# Reading side-chain replacements in a nanobody against ketosteroid isomerase

The target is a bacterial ketosteroid isomerase. The site considered here spans two helical stretches, a loop and part of a strand.

Target sequence: MFDAQNATNRARQAAIPKGDIETLCAIHLPDARIWHDHDQATRSVEQNLQVLASVVKNIAGRRYEEIRRHATPTGFVQQHVLRGRAPNGAPLEVPACIVCAVAGGRITRLDEYLDSAQLEALRG

The binder is a 113-residue nanobody, which starts as: DVQLQASGGGSVQAGGSLRLSCVASQNVSTFSSMGWYRQVPGSQRERVALIAYTITEYAGSVEGRFTISRDNAKNSIYLQMNNLKPEDSAVYYCRAINIDSYWGQGTQVTVSS

A model of the two together, with the target as the first chain:
Amino acid sequence: MFDAQNATNRARQAAIPKGDIETLCAIHLPDARIWHDHDQATRSVEQNLQVLASVVKNIAGRRYEEIRRHATPTGFVQQHVLRGRAPNGAPLEVPACIVCAVAGGRITRLDEYLDSAQLEALRG
Amino acid sequence: DVQLQASGGGSVQAGGSLRLSCVASQNVSTFSSMGWYRQVPGSQRERVALIAYTITEYAGSVEGRFTISRDNAKNSIYLQMNNLKPEDSAVYYCRAINIDSYWGQGTQVTVSS
């Protein structure tokens, strides 16, 4: 159980900065729900991949830093800072916390809390 | 056990078209993603097309010329290859992914100038 949760966690951490759609699809249940605090929207895996495609297109040098991870009985919590550069060249630093539920080695639910003020640089 | 059968390869002159098919032994909707890869001798396999849900991706060298599609009723994916070039000559493999990864047998595509 913990080994499967750790493998899923590490796979997601590596896949997001690369925009690795194959891995992201493999580690989510098809009906997984992804929620973000800044718009309070719940998205399907497909909808979230479309958001990720925009992130990959618009943010250079994407990486997760300052990672802290905590196992829970049903999944994990990860705190991190997403770093990169906006299209205008400005540095981006987006502190975030994700709360994931995992079943059978796949994510069933992901809630992401982030500092939405940092996202304003992407709008221009 | 998942089996993938790729077919539709052959020889064609540059500028021609081919359509590859890949039939899965189970419902293709159960895979998280499927795709087409190609390999020339001495090189690693390169992904040329991917389909996941309604999202498609293509290698830059084939974008605008190749189209991946999926037909759930026939448990199949396809690769329509138009305006073929000699550098498209390769063995083409289909791949299906969920937690595990599955590969089909290759089908040879040969494009003569």

All structures and binding effects described here are computed predictions, not laboratory measurements. Residues are numbered sequentially along each chain, without an antibody numbering scheme.

The target's site comprises Ile21, Glu22, Cys25 and Ala26 in one helical stretch, Val45, Glu46, Leu49 and Gln50 in the other, loop residues His28, Leu29 and Pro30, and strand residue Arg106. Replacements are always in the binder, whose variable loops are CDR1, CDR2 and CDR3. Each candidate is made from, and compared with, the best design so far, called the reference.

## 1. Ser32 to Tyr

Ser32 lies in CDR1 and has no dependable contacts, because the starting design cannot be placed reliably on the target. Which is predicted to bind more tightly, the Tyr32 candidate or the reference?

The reference. With a large aromatic side chain here, the placement remains uncertain, so contacts cannot explain the drop.

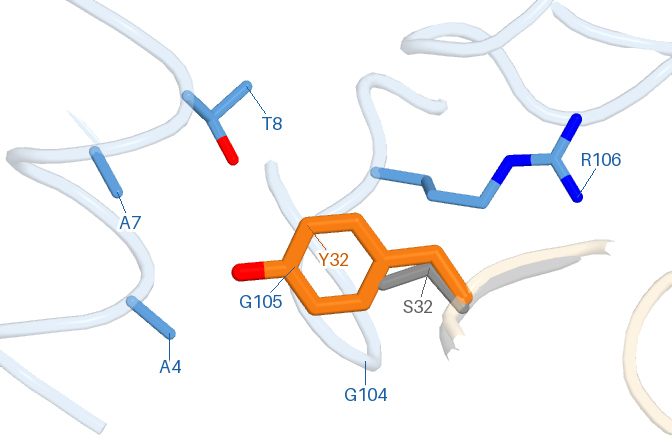
Ser32 to Tyr near target Ala4, Ala7, Thr8 and Arg106, with the old binder laid onto the new pose, the old side chain gray, the new one orange and target residues blue. Only one of the repeated predictions is pictured each time, with dashes for its possible hydrogen bonds; the discussion ignores those that don't recur across predictions.

## 2. Asn98 to Gln and Ile99 to Trp

Neither of these CDR3 residues has an established partner. Can Gln98 and Trp99 go in without an expected loss of binding?

No, predicted binding drops. Both side chains grow, but no trustworthy pose emerges, and their effects cannot be separated.

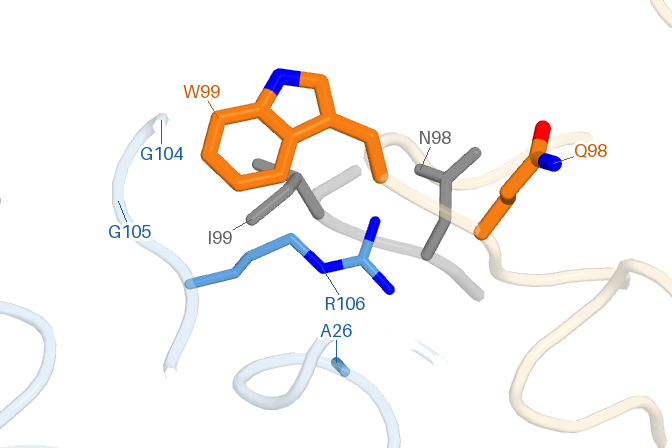
Asn98 to Gln and Ile99 to Trp, with target Ala26, Gly104, Gly105 and Arg106.

## 3. Tyr53 to Arg and Glu57 to Asp

Both positions are in CDR2, with contacts undefined. Would Arg53 and Asp57 tighten or loosen the modelled grip?

Loosen it. The pair trades a ring for a positive charge and shortens an acidic side chain, but without a settled pose the cause is unclear.

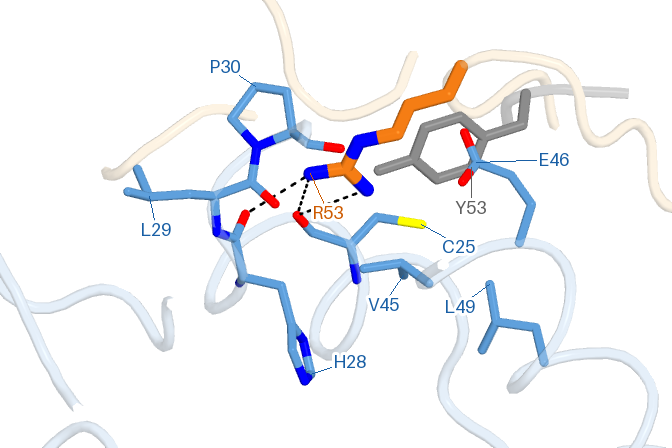
Tyr53 to Arg, with target Cys25, Pro30, Val45, Glu46 and Leu49.

## 4. Tyr53 to Phe

Tyr53 still has no assignable partners. Does removing its hydroxyl, to give Phe, strengthen the predicted hold?

No, it weakens. The hydroxyl may be useful, though the placement is too doubtful to show how.

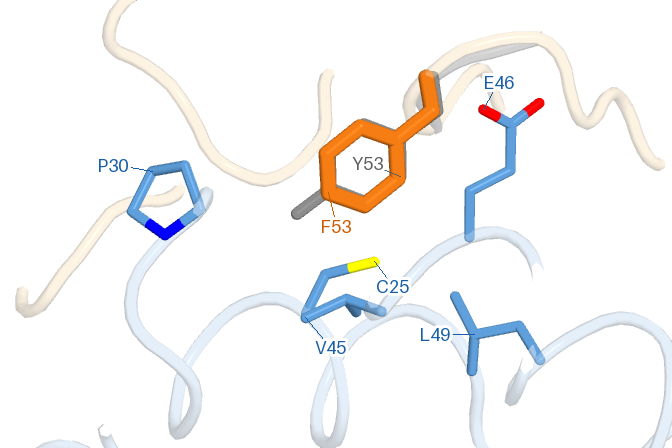
Tyr53 to Phe, with target Cys25, Pro30, Val45, Glu46 and Leu49.

## 5. Asn98 to Pro

Proline restricts the CDR3 backbone at Asn98, whose contacts are unknown. Is this candidate or the reference expected to bind more tightly?

Neither; they look equivalent. The pose stays unresolved, and the starting design remains the reference.

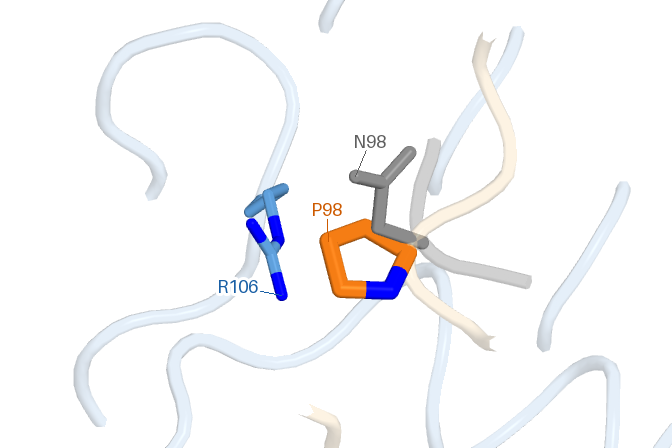
Asn98 to Pro, with target Arg106.

## 6. Ser33 to Phe and Ile97 to Met

Ser33 in CDR1 and Ile97 in CDR3 also lack reliable contacts. Can Phe33 and Met97 go in without costing predicted binding?

Yes, binding is expected to improve, and this candidate becomes the reference. The binder now has a credible pose, with Phe33 against target Glu22 and Cys25, and Met97 against target Cys25 and Ala26. A broad ring and a flexible nonpolar chain plausibly cover this helix well, although neither can be credited alone.

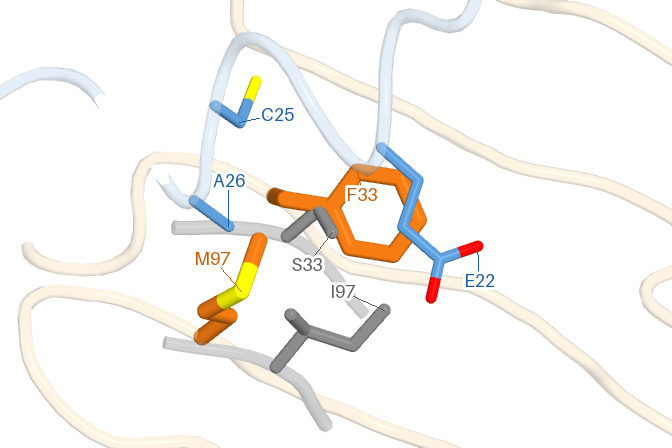
Ser33 to Phe and Ile97 to Met, with target Glu22, Cys25 and Ala26.

## 7. Ile99 to Val

Ile99 in CDR3 hydrogen-bonds through its backbone to target Arg106. Would the smaller Val tighten or loosen the predicted grip?

Probably neither, so Ile99 stays. Val99 keeps the same bond, which needs no side-chain atoms, and that may explain the tolerance.

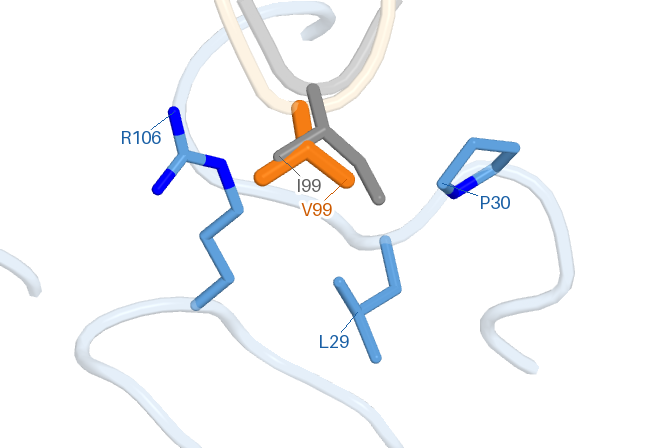
Ile99 to Val, with target Leu29, Pro30 and Arg106.

## 8. Ser32 to Arg

Ser32 now just grazes target Cys25. Does Arg strengthen the modelled hold?

Yes, greatly, and it is carried forward. Arg32 hydrogen-bonds to the backbone of target Cys25 and His28 and lies against Cys25 and Pro30. Elsewhere, binder Ile99 gains contact with target Pro30, and binder Asp100 forms a salt bridge with target Arg106. Arginine's length and hydrogen-bond donors probably let it reach backbone oxygens where the helix gives way to the loop, helping CDR3 settle too.

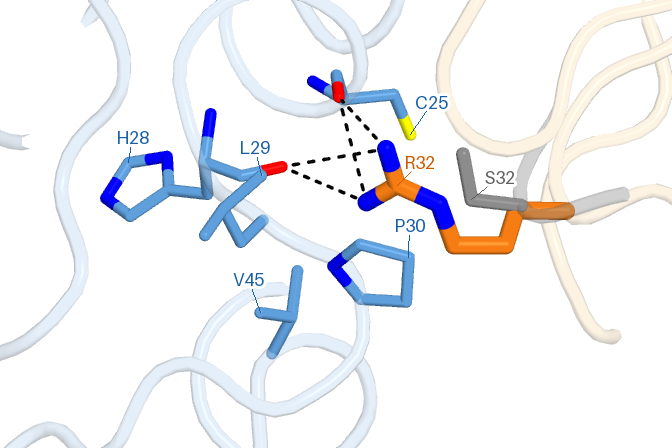
Ser32 to Arg, with target Cys25, His28, Leu29 and Pro30.

## 9. Arg95 to Lys

Arg95 in CDR3 rests against target Glu22 and forms a salt bridge with it. Which is predicted to bind more tightly, the Lys95 candidate or the reference?

The candidate, which becomes the new reference. Lys95 keeps the salt bridge without the packing. Its slimmer tip may fit more easily, but the contacts alone do not explain the gain.

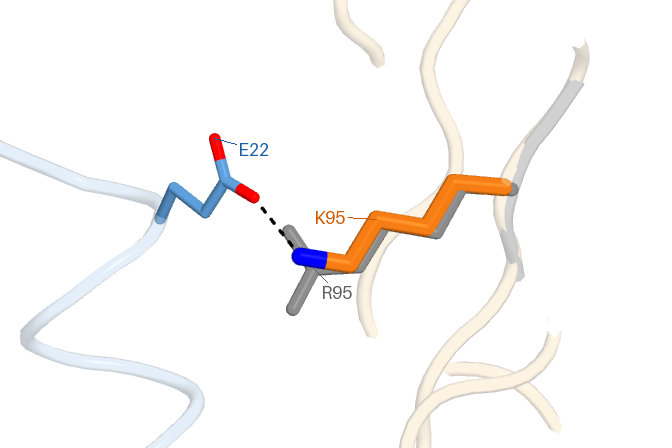
Arg95 to Lys, with target Glu22.

## 10. Arg32 to Lys and Thr54 to Pro

Arg32 bonds to the target backbone at Cys25 and His28, while Thr54 in CDR2 hydrogen-bonds to target Gln50. Can Lys32 and Pro54 go in with no expected loss?

No, predicted binding falls sharply, and the binder can no longer be placed reliably. Lysine keeps the charge but lacks arginine's broad bonding tip, while proline removes a hydroxyl and constrains the backbone. Either or both could be responsible.

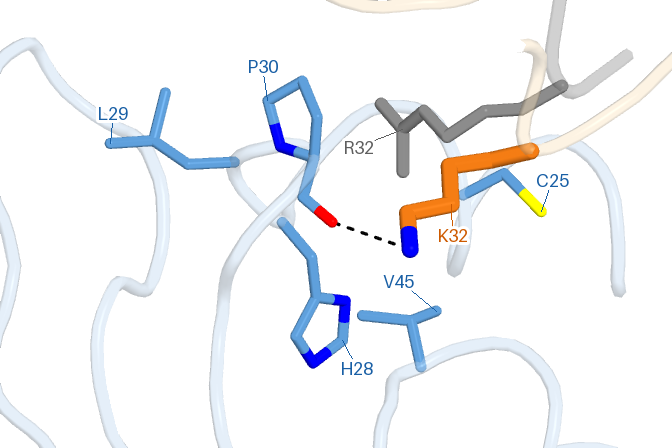
Arg32 to Lys, with target Cys25, His28, Leu29 and Pro30.

## 11. Thr54 to Asp and Lys95 to Arg

Thr54 bonds to target Gln50, and Lys95 pairs with target Glu22. Would Asp54 and Arg95 tighten or loosen the computed grip?

Loosen it, by a wide margin. Arg95 keeps the salt bridge, but Asp54 finds no lasting partner. Binder Tyr53 loses target Val45, and target Arg106 loses both its packing with binder Ile99 and its salt bridge with Asp100. Binder Arg47 gains a bridge to target Asp20, suggesting a shifted pose. Undoing the Lys95 gain probably explains part of the loss, and a negative charge near target Glu46 may add to it.

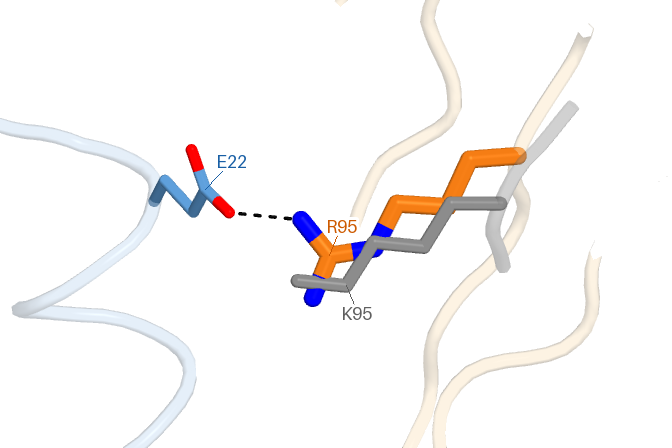
Lys95 to Arg, with target Glu22.

## 12. Tyr53 to Trp

Tyr53 sits against target Val45, Glu46 and Leu49. Does the larger Trp strengthen the predicted hold?

No, it weakens. Trp53 keeps those partners and adds target Cys25, and binder Leu50 reaches target Ile21, but binder Ile99 stops packing against target Arg106. The bulkier ring may tilt the binder at CDR3's expense.

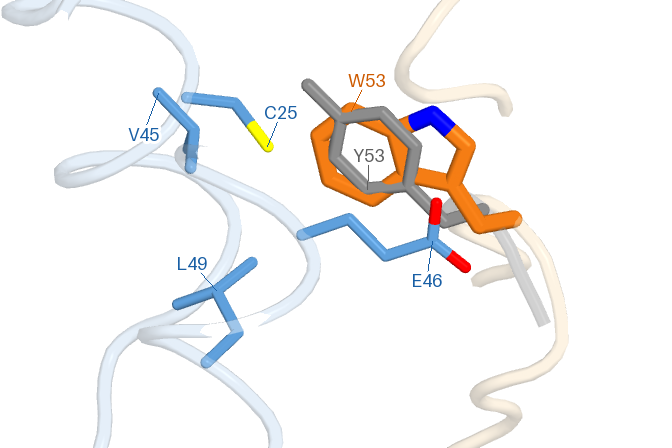
Tyr53 to Trp, with target Cys25, Val45, Glu46 and Leu49.

## 13. Lys95 to Gln and Ile99 to Leu

Lys95 pairs with target Glu22. Ile99 touches target Pro30 and Arg106, with a backbone bond to the latter. Is the candidate with Gln95 and Leu99 or the reference expected to bind more tightly?

The reference, by far, and the candidate has no dependable pose. Removing the positive charge facing Glu22 is a plausible cause, though leucine's different branching may contribute.

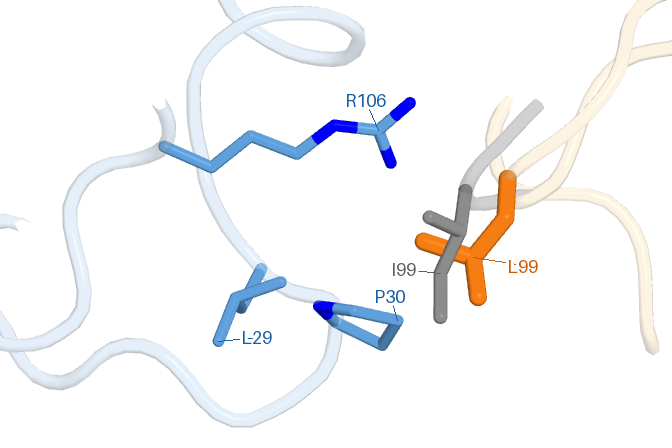
Ile99 to Leu, with target Leu29, Pro30 and Arg106.

## 14. Tyr53 to His and Thr54 to Phe

Tyr53 covers target Val45, Glu46 and Leu49, and Thr54 bonds to target Gln50. Can His53 and Phe54 go in without sacrificing predicted binding?

No, it drops steeply. His53 makes no consistent contact, while Phe54 leans on target Glu46 and Gln50 without the hydrogen bond. Binder Arg32 and Arg47 gain salt bridges to target Glu46 and Asp20 respectively, and binder Leu50 meets target Ile21. However, target Arg106 loses its Ile99 packing and Asp100 bridge. Together, the replacements seem to push the binder into a less favorable position.

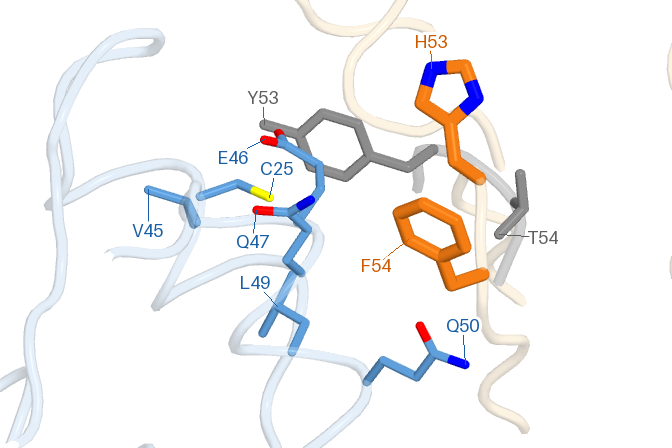
Tyr53 to His and Thr54 to Phe, with target Val45, Glu46, Leu49 and Gln50.

## 15. Tyr53 to His and Ile55 to Met

In CDR2, Tyr53 meets target Val45, Glu46 and Leu49, and Ile55 nestles against target Ile21, Leu49 and Gln50. Would His53 and Met55 tighten or loosen the modelled grip?

Loosen it severely, leaving the pose uncertain. A smaller, more polar ring and a more flexible chain may fit poorly around Leu49, but their individual shares are unknown.

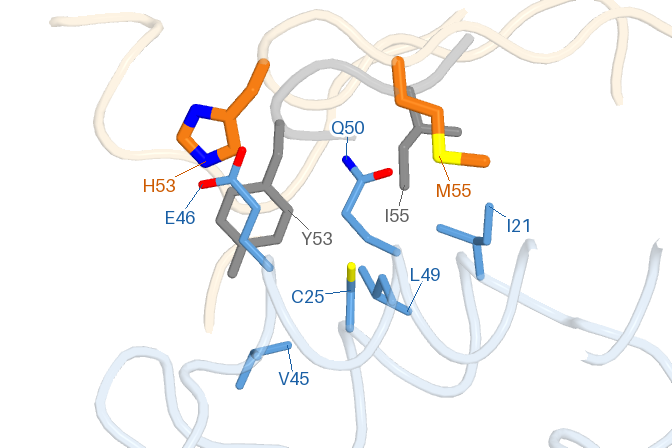
Tyr53 to His and Ile55 to Met, laid onto the earlier design's pose, with target Ile21, Val45, Leu49 and Gln50.

## 16. Ile55 to Glu

Ile55 spans the two helical stretches, touching target Ile21, Leu49 and Gln50. Does Glu strengthen the predicted hold?

No, it becomes much weaker, and no reliable pose remains. The likely reason is that a charged group is costly to bury against nonpolar Ile21 and Leu49.

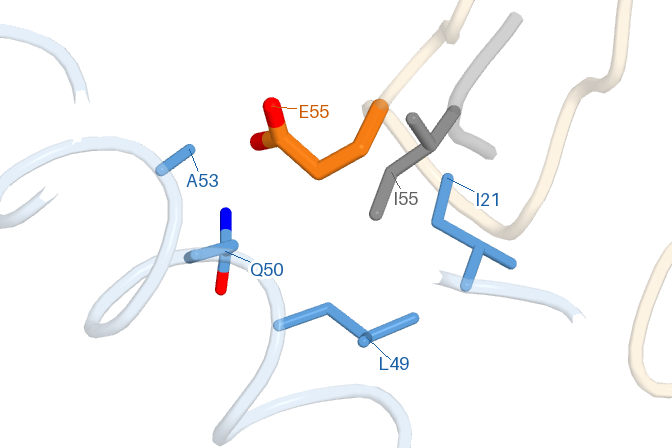
Ile55 to Glu, with target Ile21, Leu49, Gln50 and Ala53.

## 17. Arg32 to Ile

Arg32 bonds to the backbone of target Cys25 and His28 and contacts Cys25 and Pro30. Which is computed to bind more tightly, the Ile32 candidate or the reference?

The reference. Ile32 touches only Cys25. Binder Ile55 loses target Ile21, and target Arg106 loses its Ile99 packing and Asp100 bridge. New contacts from binder Leu50, Thr54 and Met97 to target Ile21, Glu46 and Glu22, respectively, apparently cannot compensate. Isoleucine's lack of side-chain hydrogen-bond donors probably underlies the loss.

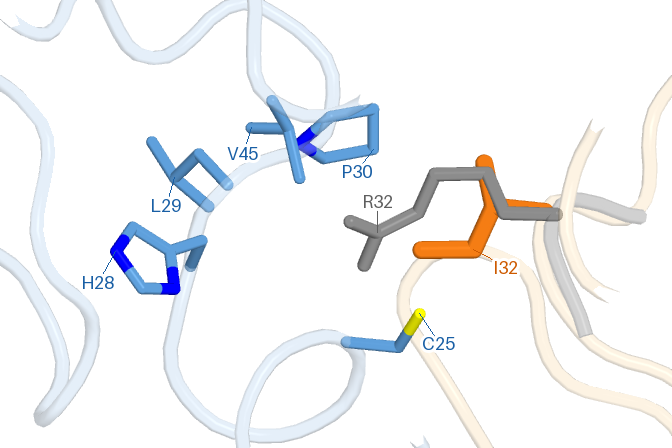
Arg32 to Ile, with target Cys25, His28, Leu29 and Pro30.

## 18. Tyr53 to Asn

Tyr53 lies across target Val45, Glu46 and Leu49. Can Asn take its place without an expected loss of binding?

No, predicted binding drops heavily. Asn53 merely brushes target Gln50. Binder Arg32 and Arg47 gain bridges to target Glu46 and Asp20, and binder Phe33 reaches target Ile21, while Ile99 loses its packing against target Arg106. Without the ring's support, the binder probably slips.

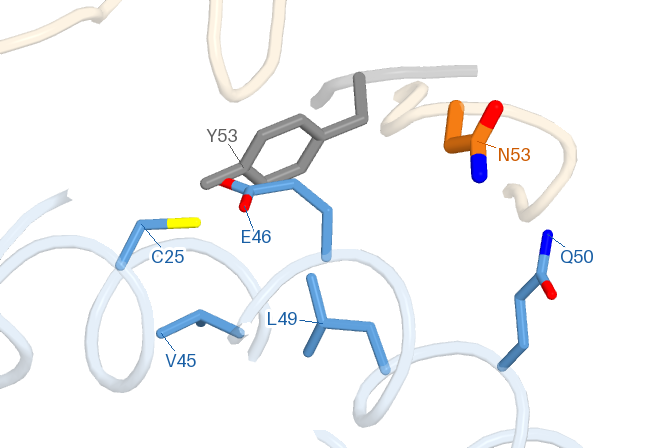
Tyr53 to Asn, with target Val45, Glu46, Leu49 and Gln50.

## What this target wants from a binder

The best design is candidate 9, carrying Ser32 to Arg, Ser33 to Phe, Arg95 to Lys and Ile97 to Met. It is predicted to bind far better than the start, with a confidently modelled interface.

Its sequence is: DVQLQASGGGSVQAGGSLRLSCVASQNVSTFRFMGWYRQVPGSQRERVALIAYTITEYAGSVEGRFTISRDNAKNSIYLQMNNLKPEDSAVYYCKAMNIDSYWGQGTQVTVSS

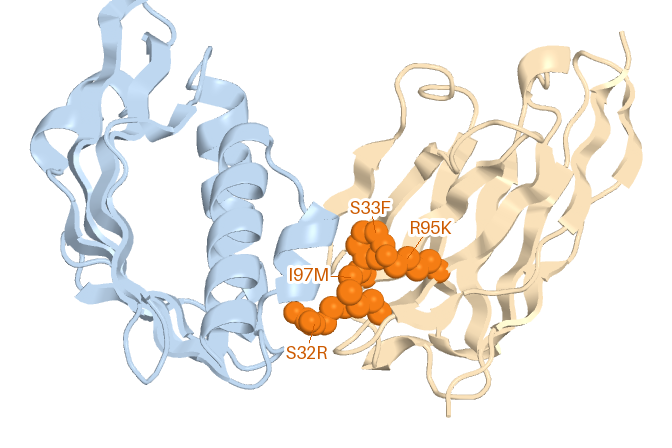
The whole final complex, with the target pale blue, the binder pale orange and side chains that differ from the start as orange spheres.

The predictions favor arginine at binder position 32, reaching the target backbone at Cys25 and His28, and the nonpolar pair Phe33 and Met97, tested only together, around target Cys25. Target Glu22 is best served by lysine at binder position 95, supported from the framework by a hydrogen bond from Tyr37 and a salt bridge from Arg47.

In CDR2, they favor tyrosine at 53 over target Val45, Glu46 and Leu49, a small hydrogen-bonding threonine at 54 facing target Gln50, and a hydrophobic isoleucine at 55 against target Ile21 and Leu49. Binder Glu57 also rests on Ile21. In CDR3, Ile99 and acidic Asp100 hold target Arg106; valine at 99 looks equivalent, but is tested only before Arg32 is present.

The predictions argue against a negative charge at 55, a nonpolar substitute for Arg32, and either enlarging or shrinking Tyr53. Paired replacements also caution, less directly, against changing Thr54 or neutralizing Lys95. Added contacts alone are a poor guide: every candidate that gains them while giving up packing against target Arg106 is predicted to bind more weakly.